Our target is a heme NO-binding domain-containing protein from Pelagibius sp., and its sequence is: MLGYPFRPLLQAIEAAGGMAAVGEVKRRAGVPAGRTYRMSEVYSDTECQRVLAAAVDVLGRSAEEICDLWAAAFLEDTQKRFPTWYAMCADARALLECHPEIHDGFAASLTDPEASRAVAQKFRIEKRERELIVHYRSPNRLCRLYRALAQRVIAHYGDAADVEETQCLHRGDPECEFRIRWIS

We start from a minibinder of 68 residues: GLTAEEQYARLDALYDELSARIDEFDEDRRFQGIMALSFYRRVRARGLLGADAEKYEAVRRYFERLLR

In silico complex, binder last:
Amino acid sequence: MLGYPFRPLLQAIEAAGGMAAVGEVKRRAGVPAGRTYRMSEVYSDTECQRVLAAAVDVLGRSAEEICDLWAAAFLEDTQKRFPTWYAMCADARALLECHPEIHDGFAASLTDPEASRAVAQKFRIEKRERELIVHYRSPNRLCRLYRALAQRVIAHYGDAADVEETQCLHRGDPECEFRIRWIS
Amino acid sequence: GLTAEEQYARLDALYDELSARIDEFDEDRRFQGIMALSFYRRVRARGLLGADAEKYEAVRRYFERLLR
């Protein structure tokens, strides 16, 4: 898993439970207290899953709630770090359609070719008149984060759209699949 | 204001400079620079700029900030 997403995750945990919660989450997850997650480095998917599980326990919230807090912090960080995404995309569909190119950028930031290919191959998008079909497949199994991010992007722009999860890795499907449909 | 052609000419020059200097940056700025180059290629390919002064200024300021 790329290191960049860990930063807003830790920010979300801190906002919800303070530095004490961050420290306890790291301890329970078996993560070094000094771990700072470098944006262009790869960290294990099992470390990500352990951090999420620890956050559920420490904060007393569901995995869905943690992913929503994570998505909110992530969206806020990208508005500061990549303001041109928001300046160039007039609506939620425009930004969501850029998701493959955003992941190509993440992949290009990695020096390890195998890690780069793994990051670049996570998403496939089918474009239809009033909807997007998003296929997500990754060892990190972050379907809940993607759903929360998509909903937060839609809300950011004020679009009228629904996100339906039509397949789920957590239910044993071969990949996660989302149908994002614009109502008007 | 600038035409779309003039806007792209200026941003293409900043793109080339950023691309030429990307390996001189520290890790955090290099990450942002690579992301900026990648996203600009989509902007260019899709014609998203459209002589829009606000869009042009947003991209120009961001590239210049990364090059400082």

Let's look at the site, which is mostly helical. The target offers a nonpolar stretch that includes Leu2, Tyr4, Met39, Phe82, Trp85, Met88, Ile102 and Phe106, along with charged residues such as Arg7, Arg38, Arg81 and Glu101. The binder meets it mainly with helix 2, assisted by helix 3.

Every structure and binding outcome here comes from computation, and none from experiment. In each round, a script makes substitutions in the best design so far, which I'll call the template.

## Round 1: F31I, F39L and Y62Q

With F31I, F39L and Y62Q, interaction with the target is predicted to be strongly disfavoured. In helix 2, the binder's Phe31 reaches the target's Leu2, Tyr4, Met39, Phe82, Phe106 and Ser109. Isoleucine picks up Ser40 but lets go of Leu2, Tyr4 and Phe82. The binder's Leu39 trades target Cys98 for Thr84, while its Gln62 keeps the tyrosine's contacts. I suspect the lost ring at position 31, though we can't separate the three changes. We keep the starting design.

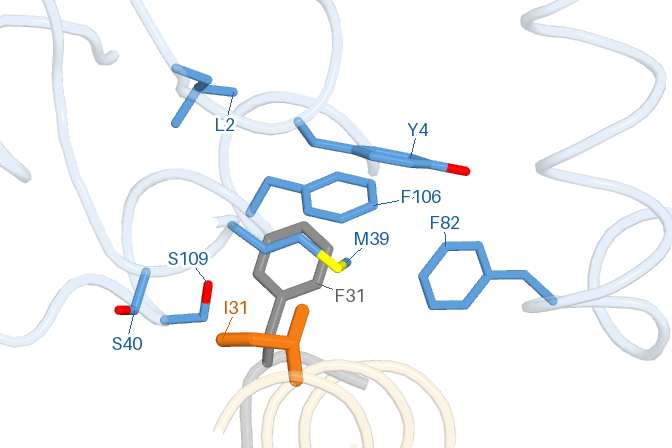
Here is F31I near target Leu2, Tyr4, Phe82 and Phe106, with the old side chain gray, the new one orange and the target's residues blue. In every panel, a dashed line is a polar contact in that particular model; the description keeps to bonds found in a majority of the models.

## Round 2: K55H

Carrying K55H, the binder is impaired in predicted binding relative to the template. Its Lys55, in helix 3, lies against the target's Met88. Histidine moves to neighbouring Ala87 and hydrogen-bonds to its backbone. Lysine's long carbon chain can cover a nonpolar surface, and that is apparently worth more than the new bond. Lysine stays.

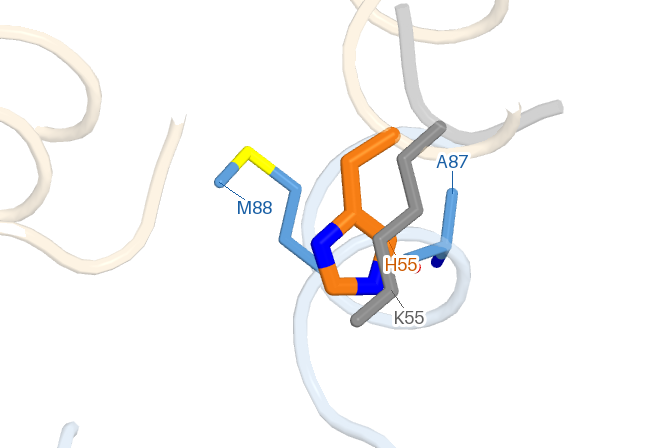
K55H appears beside the target's Ala87 and Met88.

## Round 3: E27F and S38G

The sequence containing E27F and S38G is expected to bind the target far more loosely. The binder's Glu27, in helix 2, forms a salt bridge with the target's Arg38. Phenylalanine still touches that arginine but cannot pair with its charge. The binder's Ser38 only grazes the target, and glycine makes no lasting contact and tends to destabilize helices. Either could matter, and we take neither.

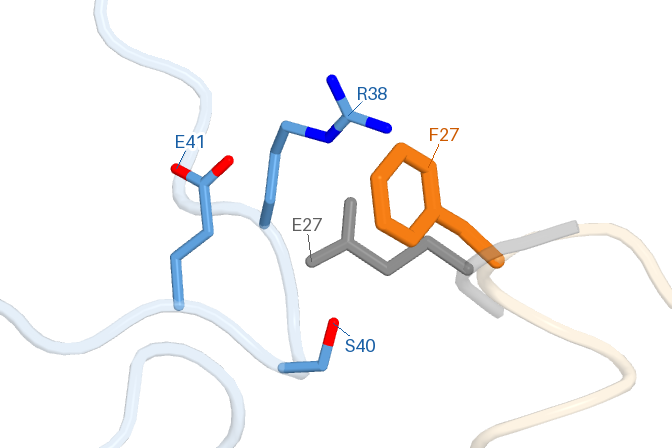
We see E27F with target Arg38, Ser40 and Glu41.

## Round 4: Q32M and Y62H

The variant with Q32M and Y62H shows improved predicted binding. At binder position 32, methionine gives up glutamine's hydrogen bond to target Arg81 but still rests against Arg81 and Phe82. A nonpolar side chain plausibly suits that aromatic ring and the arginine's carbon stem. In helix 3, the binder's His62 does what tyrosine did, touching target Pro83 and Thr84 and hydrogen-bonding to the Arg81 backbone. The credit belongs to the pair, and both enter the template.

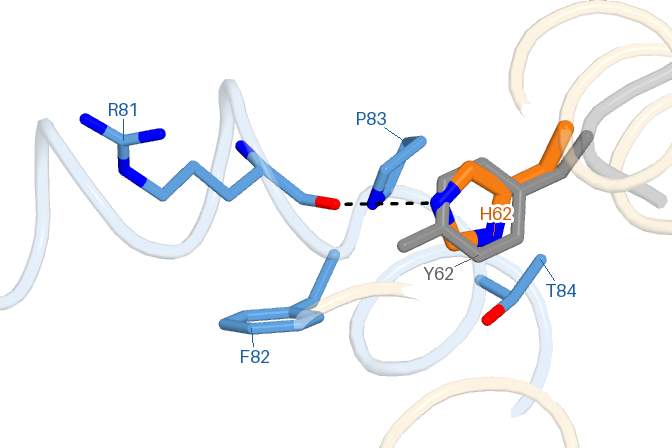
Y62H is drawn alongside target residues Arg81 through Thr84.

## Round 5: I34Q, F39L and R42L

With I34Q, F39L and R42L, the modelled binder engages the target much less strongly than the template does. All three sit in helix 2. The binder's Ile34 covers target Ala108 and Ser109, whereas glutamine just brushes Ser109. Leucine at binder position 39 loses the target's Met88, and leucine at 42 stays near target Cys98 and Glu101 without the salt bridge to Glu101. Thinner packing along the helix is a reasonable explanation. The template stands.

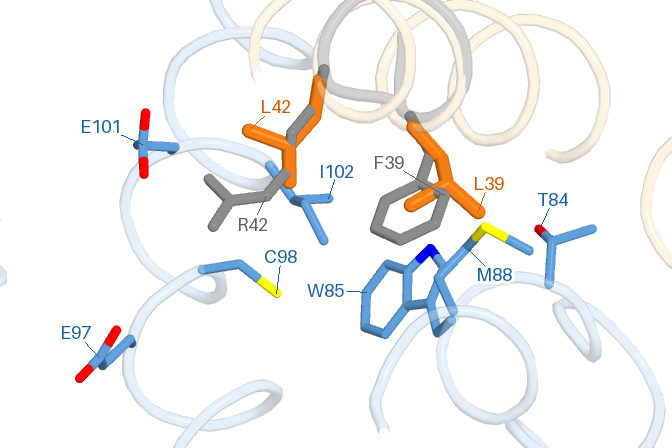
F39L and R42L are shown with target residues including Trp85, Met88, Cys98 and Glu101.

## Round 6: M35Q

The predicted outcome of M35Q for engagement of the target is a loss. The binder's Met35 sits centrally, among target Phe82, Trp85, Ile102, Gly105 and Phe106. Glutamine keeps most of these neighbours, exchanging packing against Ile102 for a hydrogen bond to its backbone. Meanwhile, the binder's His62 loses its bond to target Arg81. In this setting, the new bond may not repay the cost of burying a polar amide. We stay with methionine.

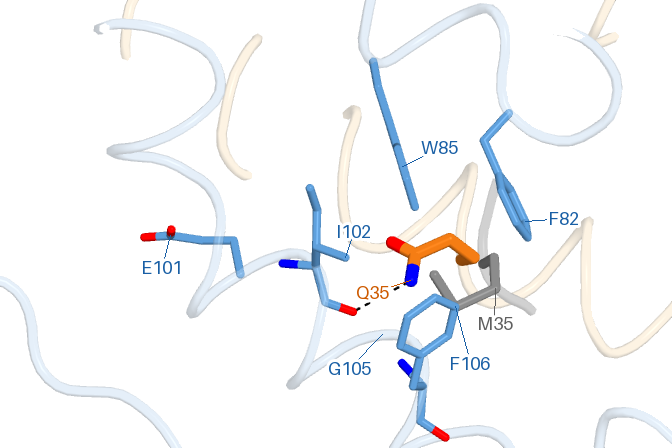
This view places M35Q among target Phe82, Trp85, Ile102 and Phe106.

## Round 7: F31I, R46N and L49Y

Under F31I, R46N and L49Y, computed interaction with the target is disfavoured. Again, the binder's Ile31 falls short of target Leu2, Tyr4 and Phe82. Its Asn46 removes a positive charge near target Lys127 but makes no stable contact, and its Tyr49, in a loop, touches target Met88 as leucine did. The recurring loss points toward position 31 without isolating it. Nothing carries forward.

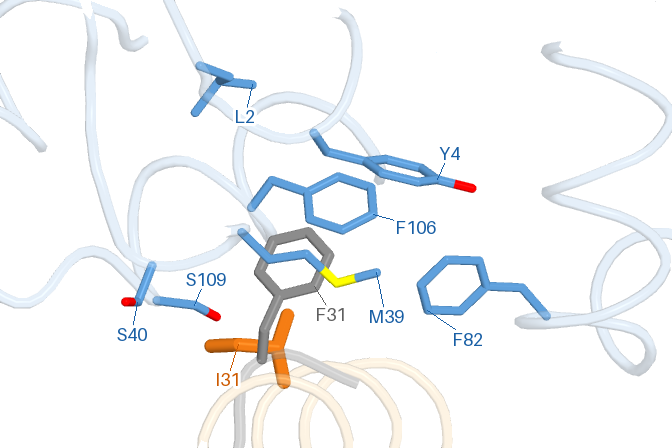
F31I is pictured with target Leu2, Tyr4, Met39, Phe82 and Phe106.

## Round 8: E27D, K55S and A58E

Carrying E27D, K55S and A58E, the binder is predicted to bind less well than the template. Its Asp27 keeps the salt bridge to target Arg38 and adds hydrogen bonds to the backbone of Met39 and Ser40. Its Ser55 leaves target Met88 for the Ala87 backbone, as histidine did, and its Glu58 leans on Ala87. The binder's Phe31 also slips off target Leu2 and Ser40. Extra polar bonds seem not to offset the lost packing, and we keep the template.

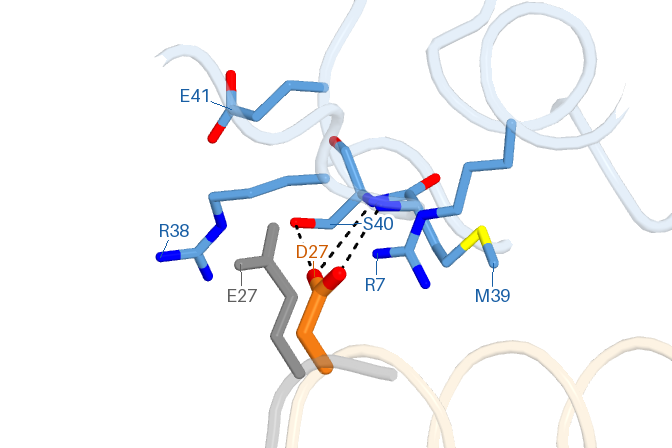
Here E27D is shown with the target's Arg7, Arg38, Met39 and Ser40.

## Round 9: R42F

The sequence containing R42F is expected to bind more tightly. The binder's Phe42 touches target Cys98 and Glu101, as arginine did, while giving up the salt bridge to Glu101. So that bridge is dispensable in the model. Perhaps a broad, rigid ring covers this surface better than a flexible charged chain, although the contacts alone don't establish why. R42F joins the template.

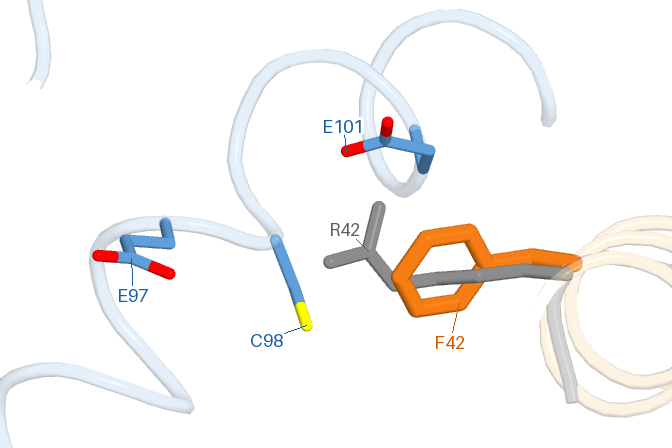
R42F sits next to target Glu97, Cys98 and Glu101.

## Round 10: E27L and D28N

The variant with E27L and D28N shows reduced binding in the prediction. At binder position 27, leucine loses the hydrogen bond to target Ser40 and hardly reaches Arg38. The binder's Asn28 still touches target Met39 but loses aspartate's salt bridge to Arg7. We have removed negative charge beside the target's arginines, which probably explains the decline. Both acids stay.

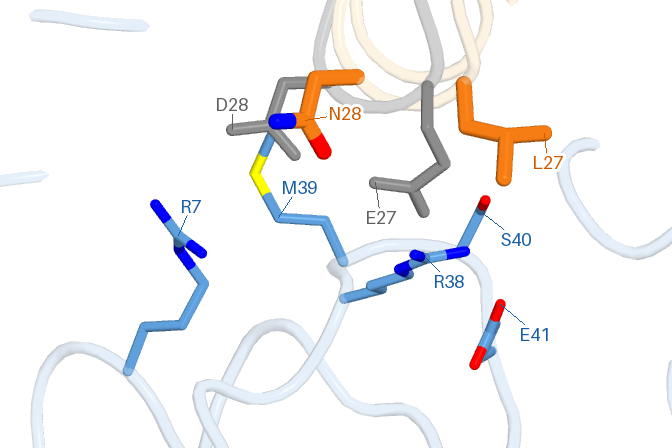
E27L and D28N appear with target Arg7, Arg38, Met39 and Ser40.

## Round 11: I34M, F42R and H62D

With I34M, F42R and H62D, the binder is predicted to engage the target less strongly than the template. Its Met34 keeps isoleucine's contacts. The restored Arg42 touches target Glu101 but misses Cys98, and the binder's Asp62 loses the hydrogen bond to the target's Arg81 backbone. This agrees with the earlier preference for phenylalanine at 42, though the other substitutions may contribute. The template is unchanged.

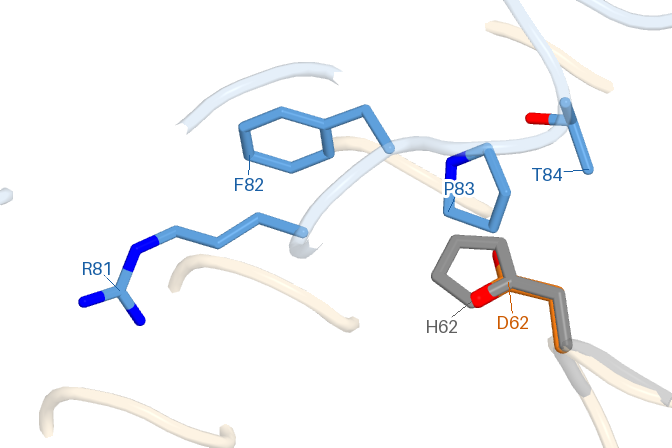
We see H62D beside target Arg81, Phe82, Pro83 and Thr84.

## Round 12: R30V, F31L and F39Y

For R30V, F31L and F39Y, the computed outcome is a large loss of engagement. The binder's Leu31 misses target Leu2, Tyr4 and Phe82, like isoleucine, and Ser109 too. Its Val30 gives up only glancing contacts, and its Tyr39 swaps target Cys98 for Ile102. The likeliest reading is that these smaller aliphatic side chains cannot span the surface that Phe31 covers. We set all three aside.

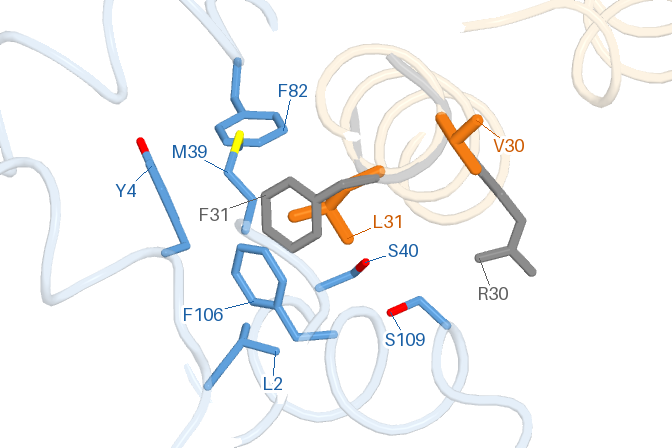
F31L and R30V are drawn with target residues including Leu2, Tyr4, Phe82 and Ser109.

## Round 13: F25L, M35Q and V59F

With F25L, M35Q and V59F, interaction with the target is predicted to be favoured. Binder position 25 lies in a loop, with no persistent target contact either way. In helix 3, the binder's Val59 touches target Thr84, and the larger phenylalanine extends to Met88 as well. The binder's Gln35 now hydrogen-bonds to target Trp85 as well as the Ile102 backbone.

Remember that M35Q alone lowered predicted binding. Its amide may be better satisfied here, or the other substitutions may outweigh its cost. We can't tell which, and all three enter the template.

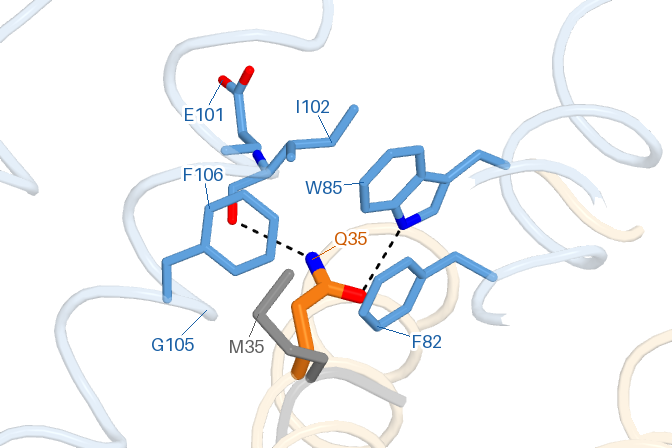
M35Q is shown amid target Phe82, Trp85, Ile102 and Gly105.

## Round 14: L25F, M32Q and F59Q

Carrying L25F, M32Q and F59Q, the binder is severely impaired in predicted binding. Position 25 remains off the interface. The binder's Gln32 loses target Phe82, while its Gln59 keeps Thr84 and Met88 and adds a hydrogen bond to Thr84. Elsewhere, the binder's Gln35 loses its bond to target Ile102, and its Asp28 switches from target Arg7 to Arg81. Positions 32 and 59 seem to prefer nonpolar side chains, though neither is tested alone. We keep the template.

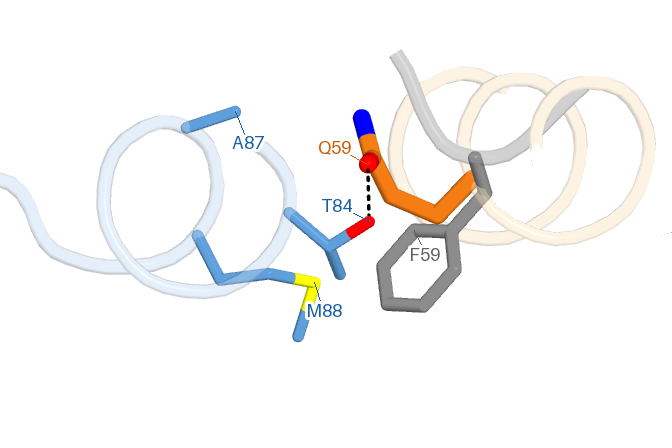
This close-up shows F59Q with target Thr84, Ala87 and Met88.

## Round 15: E27L

The sequence containing E27L is expected to bind far more loosely. The binder's salt bridge to target Arg38 disappears, and its Leu27 lies against target Arg81 instead, in a shifted pose. With just one substitution, we have our clearest evidence for an acid here, which may help hold the binder in position. Glutamate stays.

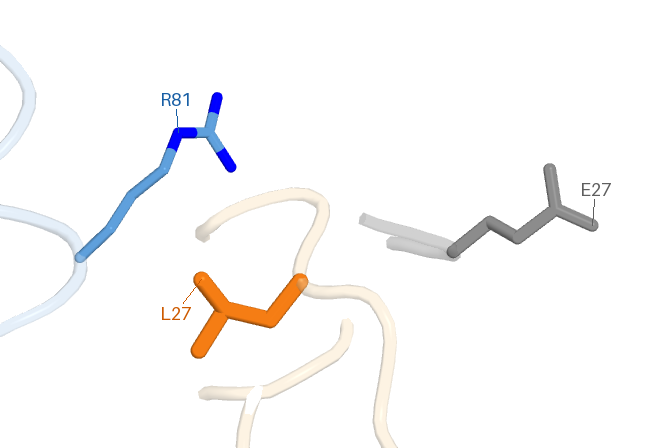
E27L is shown near target Arg81, with the old binder laid onto the new pose.

## What the target wants

The best design comes from round 13 and carries F25L, Q32M, M35Q, R42F, V59F and Y62H. It is predicted to bind far better than the starting design, with a confidently modelled interface.

Its sequence is: GLTAEEQYARLDALYDELSARIDELDEDRRFMGIQALSFYRFVRARGLLGADAEKYEAFRRHFERLLR

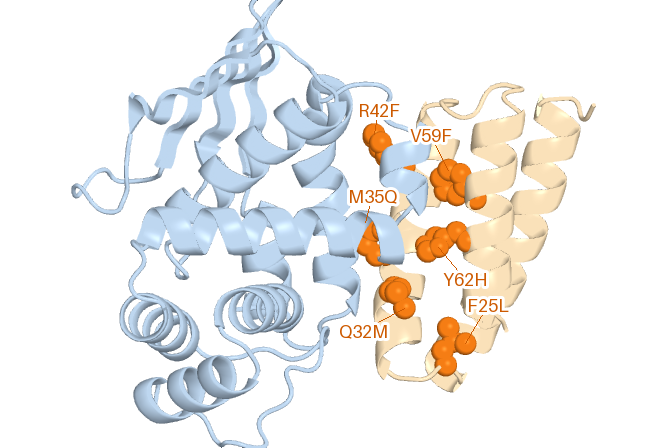
The whole final complex has the target in pale blue, the binder in pale orange and the side chains that differ from the start as orange spheres.

The predictions favour an acid at binder position 27, facing target Arg38, and probably another at 28, facing Arg7. They favour phenylalanine at 31, spanning the target's Leu2, Tyr4, Phe82 and Phe106, and at 42, over Cys98 and Glu101. Position 31 is never changed alone, but every design without its ring fares worse.

With less certainty, they favour nonpolar packing by the binder's Met32 against target Phe82, Ile34 against Ala108 and Ser109, Phe39 against Trp85 and Met88, and Phe59 against Thr84 and Met88. The binder's Lys55 is best left reaching Met88, and its His62 fits beside target Pro83 and Thr84. Glutamine at binder position 35 depends on context, appearing in an improved design only with F25L and V59F.

Finally, the predictions argue against neutralizing the binder's Glu27, shrinking its Phe31 or Phe39, and giving up nonpolar contact just to gain a hydrogen bond.